The binder covers a helical surface on a bacterial CARD domain-containing protein, where exposed leucines lie among acidic, amide and lysine side chains. The binder is a nanobody (VHH) of 124 residues.

Target sequence, possibly one domain of the full protein: MASIRRLKKDINYLTDEIVQHGLLINLLYQDVEDKVKDILETALEDRKELMQRVCAKKQTKGVYKQIRKDLIEKVDSSFEKLAELTK

Starting nanobody: QVQLQESGGGLVQAGGSLRLSCTVSGRTFSNSAMGWFRQAAGKGREFVAAMLVSRGSTYHTDSVKGRFTISKDSAKNTMYLQMNSLKPEDTAVYYCAHPDLDIDGTKVSFSLNWGQGTQVTVSS

Computed backbone of the complex, before any changes:
């Protein structure tokens, strides 16, 4: 219960960090809006998928560990893509 | 439907101070970034300072760091730029900018709104 609640909190927190960073990049750099949009939409779809897996009725052993691993990988990818836009 | 209104510009001697204001109407102030840009005569528009409104994180270009401070008053939907130790090279039209983000499910749309600008002139 505590680890599930913490995992949901981390998914939302890290996704919000990606969104806020994308807003800043779109303000500071010209001609990146479409690329920022694509990155943020991917992050929002990733959040949706991860939350569906966290909230699934039947859970297998180790599923929350795998969800956390996938969260970190997806978040790292999103931040790398955002960083590429800053040159 | 977002509208921005800058005020507080004017003529000031070098070393002086001004405070610019940018009031946002039409949308809530929360969960957005806001920034100040400036354009000197015959030059392109350049970044001055920005903040993430909800988090209070701020960024300043190197030439104004330590002299300019960006801040907010969320109750008034207003962003401020406090400009101290002004130099003649700070002379420009100052614009506020509001990138707005609309999230619908997993879809994102941006809008970028600019104010009309306020002239800052720093005499030597």
């Amino acid at each position: 219960m505590a680890s599930i609640r913490r995992l949901k909190k981390d998914i939302n927190y890290l996704t919000d960090e990606i969104v806020q960073h994308g807003l800043l990049i779109n303000l500071l750099y010209q001609d990146v809006e479409d690329k920022v949009k694509d990155i943020l939409e991917t992050a929002l779809e990733d959040r949706k998928e991860l939350m569906q897996r966290v909230c699934a009725k039947k859970q297998t052993k180790g599923v929350y560990k795998q969800i956390r691993k996938d969260l970190i990988e997806k978040v790292d990818s999103s931040f790398e893509k955002l960083a590429e836009l800053t040159k | 439907q977002v509208q921005l209104q800058e005020s507080g510009g004017g003529l000031v001697q070098a070393g002086g101070s001004l405070r610019l204001s940018c009031t946002v109407s039409g949308r809530t102030f929360s969960n957005s970034a806001m920034g100040w840009f400036r354009q000197a005569a015959g030059k392109g528009r350049e970044f001055v300072a920005a903040m993430l409104v909800s988090r209070g994180s701020t960024y300043h270009t190197d030439s104004v760091k330590g002299r300019f401070t960006i801040s907010k008053d969320s109750a008034k939907n207003t962003m401020y730029l406090q400009m101290n130790s002004l130099k003649p090279e700070d002379t420009a039209v100052y614009y506020c900018a509001h990138p707005d983000l609309d999230i619908d499910g997993t879809k994102v749309s941006f809008s970028l709104n600019w104010g009309q600008g306020t002239q800052v002139t720093v005499s030597s």

Nothing here has been measured: the structures and all effects on binding are a model's predictions. Numbering runs sequentially along each chain and follows no antibody scheme.

At the start, the target's Leu23, Leu24, Leu27 and Leu28 are covered by nanobody residues including Ala33 in CDR1, Leu52 and Tyr59 in CDR2, Pro99 in CDR3, and framework Phe37 and Phe47. Arg55 of CDR2 forms salt bridges with target Asp16 and Glu17. CDR3 extends over the neighbouring surface, laying Leu101, Ile103, Thr106, Val108 and Phe110 along the target from Glu33 to Lys48. This nanobody is the first working design, and each step is built on, and compared with, the best design so far.

## Step 1: A97V/T106L/V108P

With A97V/T106L/V108P, all in CDR3, computed binding goes down sharply. Beforehand, Ala97 grazes target Leu27, Thr106 rests on target Leu44, Glu45 and Lys48, and Val108 lies against target Lys37 and Glu41, its backbone hydrogen-bonded to the glutamate. The variant cannot be placed reliably, so its contacts are unknown. Proline has no backbone NH to donate, which makes V108P a suspect, though the substitutions are not separated here.

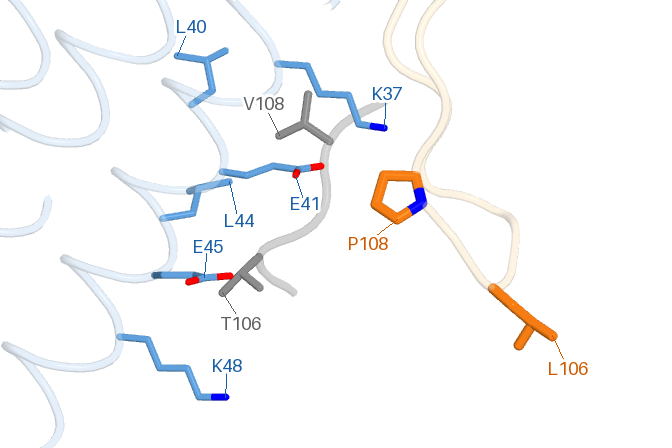
V108P and T106L laid onto the earlier pose near target Lys37, Glu41, Leu44 and Lys48, with old side chains gray, new ones orange and target residues blue. Each close-up shows one of several predicted models, with close polar atoms joined by dashes; some don't hold up in repeat predictions, and the text doesn't count them.

## Step 2: G35M/P99L/V108N

G35M/P99L/V108N ranks far lower than the working design. Gly35 in CDR1 and Pro99 in CDR3 both face target Leu27, and both are enlarged, while Val108 becomes polar. Again no trustworthy binding geometry emerges. Crowding around the leucine is one plausible cause, and loss of the valine's nonpolar contact is another.

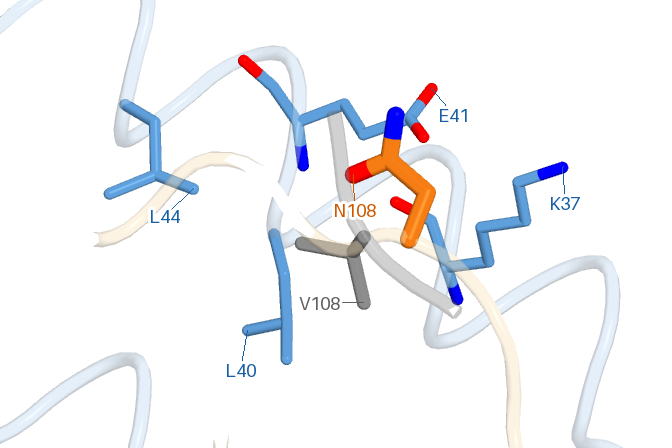
V108N superimposed on the earlier pose, beside target Lys37, Leu40, Glu41 and Leu44.

## Step 3: G35A/S54G/K107Y

The combination G35A/S54G/K107Y is predicted to be deleterious. Ala35 makes fuller contact with target Leu27 than glycine does. In CDR2, Gly54 gives up the serine's faint contact with target Gln20, and in CDR3, Tyr107 only skims target Glu41, like the lysine before it. Any gain from the added methyl group is apparently outweighed, but the contacts do not show by what.

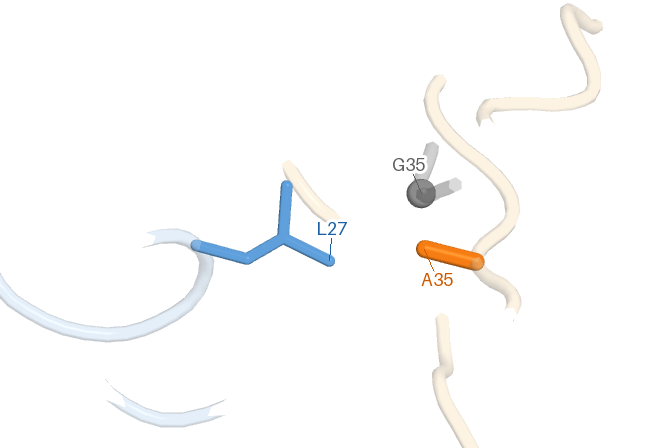
G35A next to target Leu27.

## Step 4: N31L/S54R/R55K

N31L/S54R/R55K underperforms in silico. The salt bridges of Arg55 are now divided, with Arg54 taking target Asp16 and Lys55 taking Glu17. Leu31 in CDR1 only brushes target Gln20 and Leu23, and elsewhere binder Leu101 comes off target Leu40. Extra positive charge by the acidic patch brings no net benefit in this combination, and the starting nanobody remains the working design.

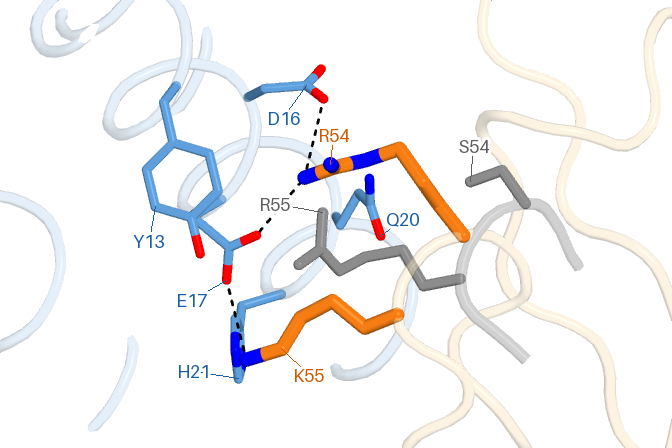
R55K and S54R with target Tyr13, Asp16, Glu17, Gln20 and His21.

## Step 5: F110Y

The modelled interface improves with F110Y. Phe110, late in CDR3, contacts target Leu23, Asn26, Glu33, Val36 and Lys37. Tyrosine keeps Leu23, Asn26 and Glu33, and over in CDR2, Ser54 gains a hydrogen bond to target Gln20. A hydroxylated ring may suit this partly polar site, or it may shift the whole nanobody a little. F110Y is carried forward.

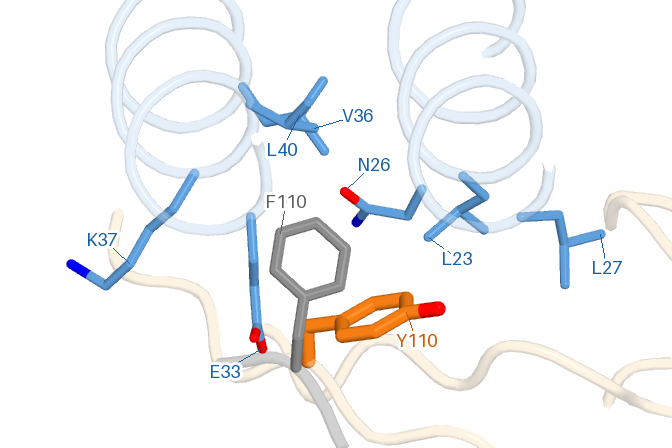
F110Y among target Leu23, Asn26, Glu33, Val36 and Lys37.

## Step 6: R55K/L101H/Y110V

After R55K/L101H/Y110V, the modelled interface deteriorates badly. Lys55 preserves the arginine's salt bridge to target Glu17, so the visible damage lies in CDR3. His101 keeps target Leu23 but loses Leu40, and Val110 holds only Glu33, leaving Leu23 and Asn26. A polar ring among leucines, together with a short side chain at 110, probably covers this surface poorly, although neither substitution is tested alone.

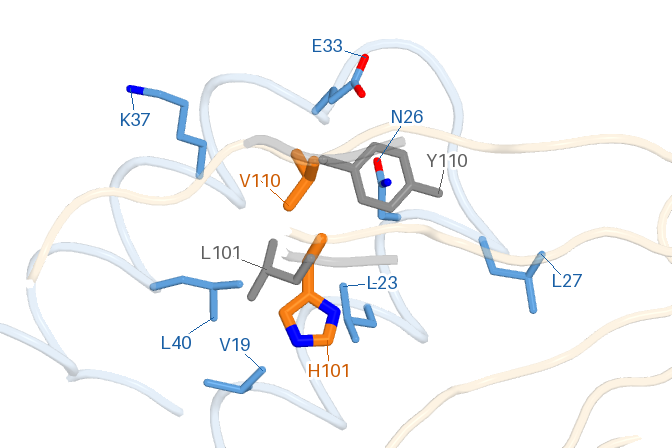
Y110V and L101H with target Leu23, Asn26, Glu33 and Leu40.

## Step 7: V108K

V108K alone is predicted to be strongly deleterious. The valine sits against target Lys37 and Glu41, whereas the lysine variant has no dependable placement. Lysine might in principle pair with the glutamate, but it also brings a long, charged chain beside the target's own lysine. Together with the proline and asparagine variants, this suggests that the site prefers a compact nonpolar residue with a free backbone NH.

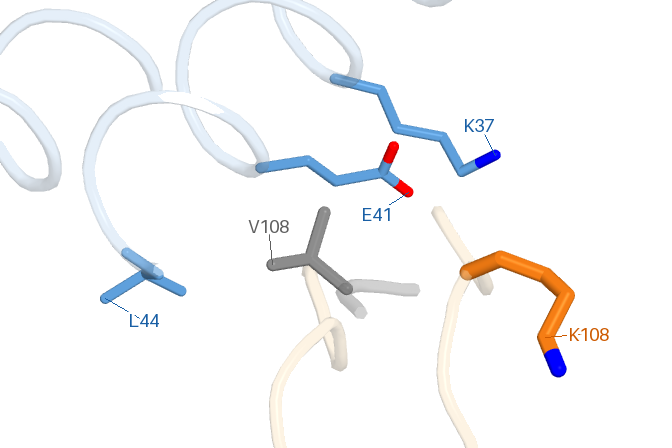
V108K beside target Lys37, Glu41 and Leu44.

## Step 8: T106L

Computed binding goes down with T106L on its own. Leucine meets the same target residues as threonine, Leu44, Glu45 and Lys48, while the working design's salt bridge from binder Lys107 to target Glu41 disappears. The site is largely charged, so a small polar side chain may fit it better. This substitution could account for part of the loss in step 1.

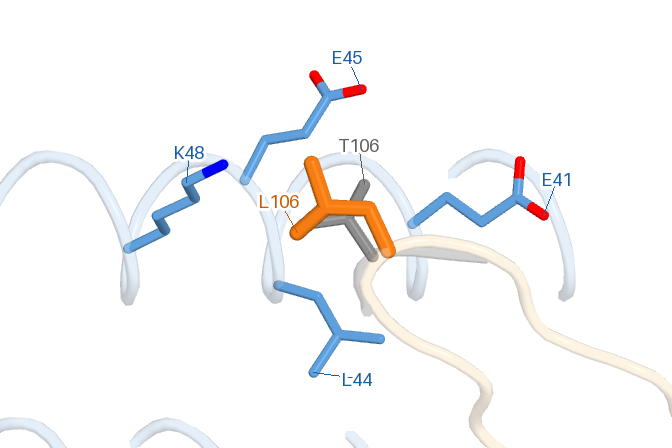
T106L with target Glu41, Leu44, Glu45 and Lys48.

## Step 9: S32A

S32A is predicted to be neutral. Ser32 in CDR1 makes glancing contact with target Gln20 and Leu23, and alanine with Leu23 only. Elsewhere binder Thr106 gains a hydrogen bond to target Glu45, while binder Ala33 leaves target Leu24 and the Lys107 salt bridge opens. These changes either cancel or matter little, and the substitution is not kept.

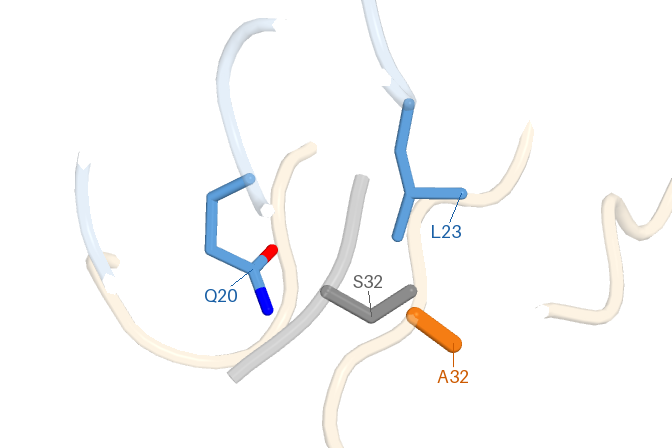
S32A near target Gln20 and Leu23.

## Step 10: L52I

The L52I variant ranks about level with the working design, which stays as it is. Isoleucine at this CDR2 position retains target Gln20 and Leu24 and lets go of His21, so either isomer seems to supply enough nonpolar surface. Binder Lys107 again loses its salt bridge without evident cost, which makes that loss an unlikely explanation for step 8.

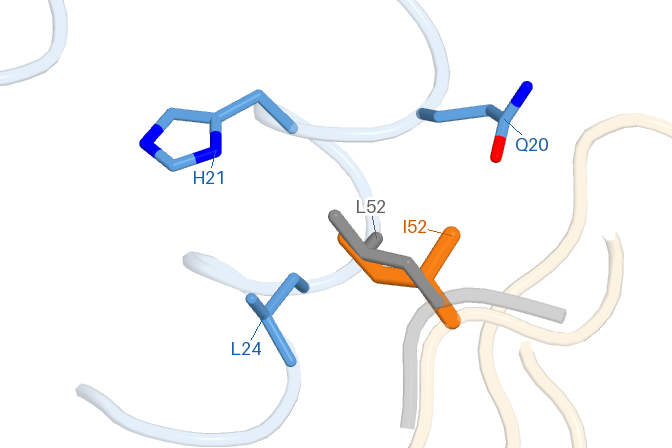
L52I against target Gln20, His21 and Leu24.

## Step 11: Y110D

Y110D sends computed binding steeply down. Where tyrosine lies across target Leu23, Asn26 and Glu33, aspartate scarcely reaches Asn26. Binder Leu101 also slips off target Leu40, and binder Ala33 off target Leu24. The likely trouble is that the substitution both removes a large contact surface and places a negative charge near target Glu33.

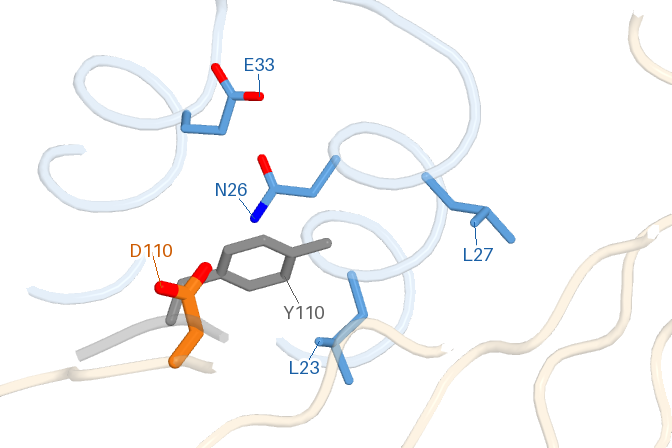
Y110D with target Leu23, Asn26, Leu27 and Glu33.

## Step 12: P99S

P99S outperforms the working design in silico by a wide margin. Local contacts do not explain this, since proline sits firmly on target Leu23 and Leu27 and serine touches them only lightly. The gains appear elsewhere: binder Tyr110 hydrogen-bonds to the backbone of target Asn26, Val108 trades target Lys37 for Leu40, and Arg55 settles against target Gln20. The Lys107 salt bridge and the contact of Ala33 with target Leu24 are lost. Removing the proline ring may let CDR3 relax into a better fit. P99S joins F110Y in the working design.

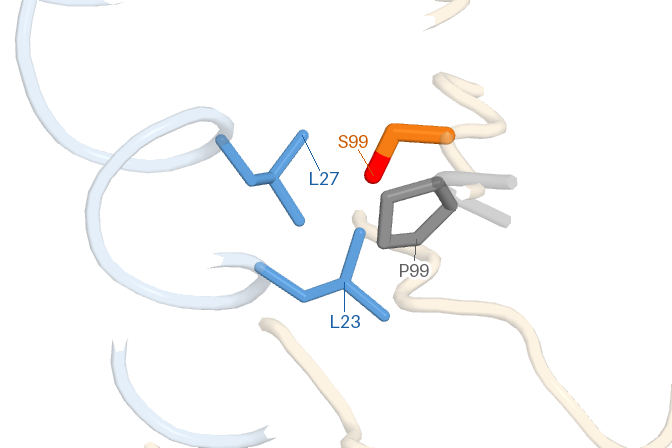
P99S beside target Leu23 and Leu27.

## Step 13: S32A

On the new background, S32A leaves computed binding essentially unchanged. Serine and alanine both just graze target Leu23, and no other contact changes. The hydroxyl appears dispensable, and the working design stays the same.

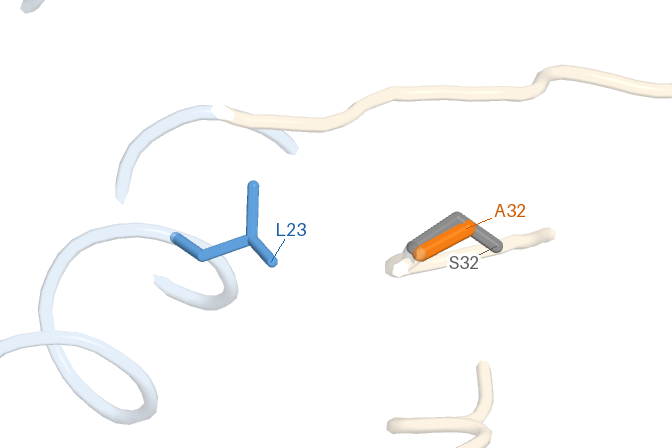
S32A next to target Leu23.

## Step 14: S32A/L101A/Y110L

S32A/L101A/Y110L ranks higher than the working design. Ala101 gives up target Leu40 and most of its contact with Leu23. Leu110 leaves target Leu23 and Asn26, hydrogen bond included, and lies on Glu33, Val36 and Lys37. Meanwhile binder Ser99 hydrogen-bonds to the backbone of target Leu23 and closes on Leu27, and Ile103 reaches target Val19, although Leu52 loses target Leu24.

Smaller side chains may allow CDR3 to sit closer. Ala32 remains peripheral and is neutral alone, which points to the CDR3 pair, but their shares cannot be separated. All three substitutions are carried forward.

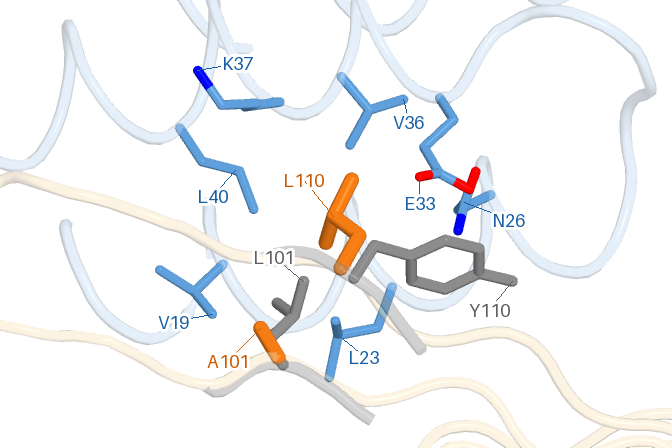
Y110L and L101A with target Val19, Leu23, Glu33, Val36, Lys37 and Leu40.

## Step 15: S30D/S54A/D100S

With S30D/S54A/D100S, the modelled interface holds steady. Position 30 in CDR1 has no lasting target contact in either form, Ala54 drops a marginal one with target Gln20, and Ser100 in CDR3 skims target Leu23 as the aspartate does. Binder Arg55 also comes away from Gln20. These fringe positions seem tolerant, and the substitutions are not adopted.

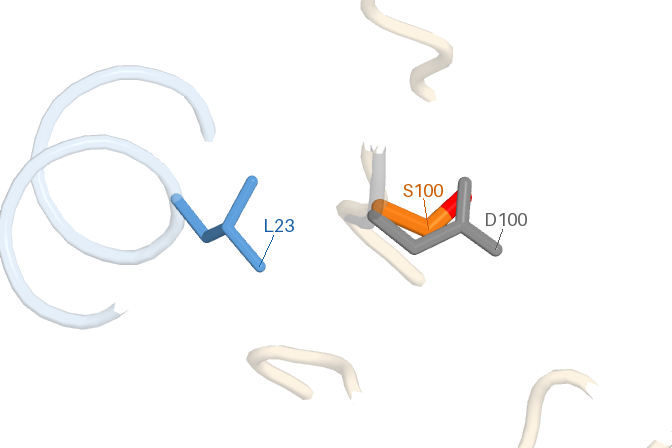
D100S near target Leu23.

## Step 16: L52G/A97F/G105I

L52G/A97F/G105I underperforms severely in silico. Gly52 loses most of the leucine's contact with target Gln20, Phe97 presses on target Leu27 where alanine only grazes it, and Ile105 brushes target Leu44 and Lys48. Binder Ser99 loses its hydrogen bond to the target backbone, and Ile103 leaves target Val19. Bulk at the base of CDR3 may displace the loop, though hollowing out position 52 or replacing the flexible Gly105 could matter as much.

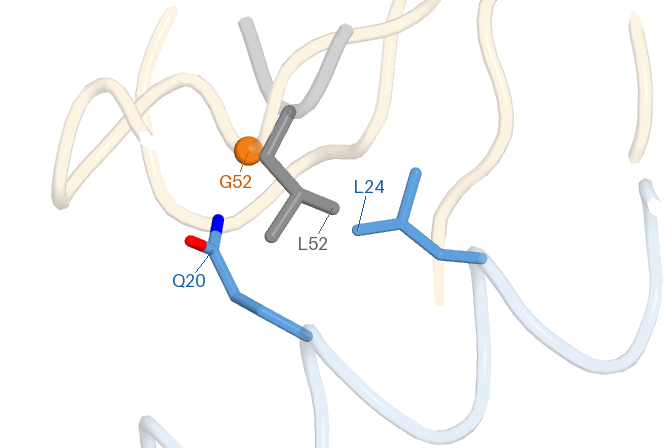
L52G with target Gln20 and Leu24.

## The final design

The best design is the one from step 14. It differs from the start by S32A/P99S/L101A/F110L and ranks far higher, with a confidently predicted interface.

Final sequence: QVQLQESGGGLVQAGGSLRLSCTVSGRTFSNAAMGWFRQAAGKGREFVAAMLVSRGSTYHTDSVKGRFTISKDSAKNTMYLQMNSLKPEDTAVYYCAHSDADIDGTKVSLSLNWGQGTQVTVSS

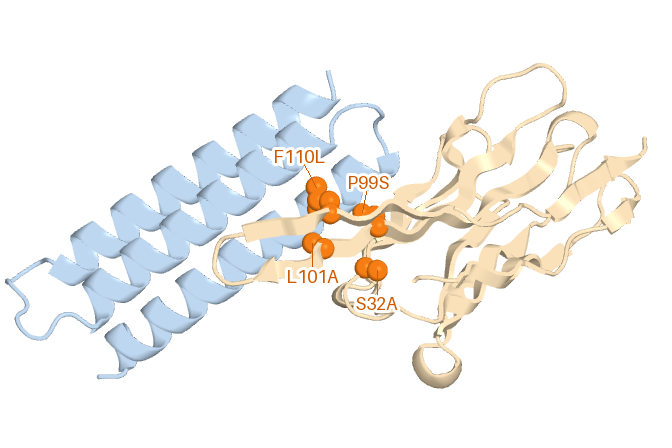
The whole final complex, with the target pale blue, the binder pale orange and side chains that differ from the start as orange spheres.

The predictions favor a nonpolar cover for target Leu23, Leu24, Leu27 and Leu28, provided by binder Ala33, Phe37, Phe47, Tyr59 and Leu112, though none of these is varied here. Beside it, CDR2 offers an aliphatic residue at 52 against target Gln20 and a positive charge at 55 for target Glu17.

In CDR3 they favor serine at 99, able to hydrogen-bond to the target backbone, with Ile103 on target Val19 and Leu44 and threonine rather than leucine at 106. Valine is preferred at 108, with its backbone bonded to target Glu41. Position 110 calls for a sizeable uncharged side chain, either tyrosine or, alongside Ala101, leucine.

The predictions argue against lysine at 108 and aspartate at 110. Less certainly, because the substitutions come in groups, they also disfavor proline or asparagine at 108, glycine at 52, and added bulk at 35 or 97, facing target Leu27.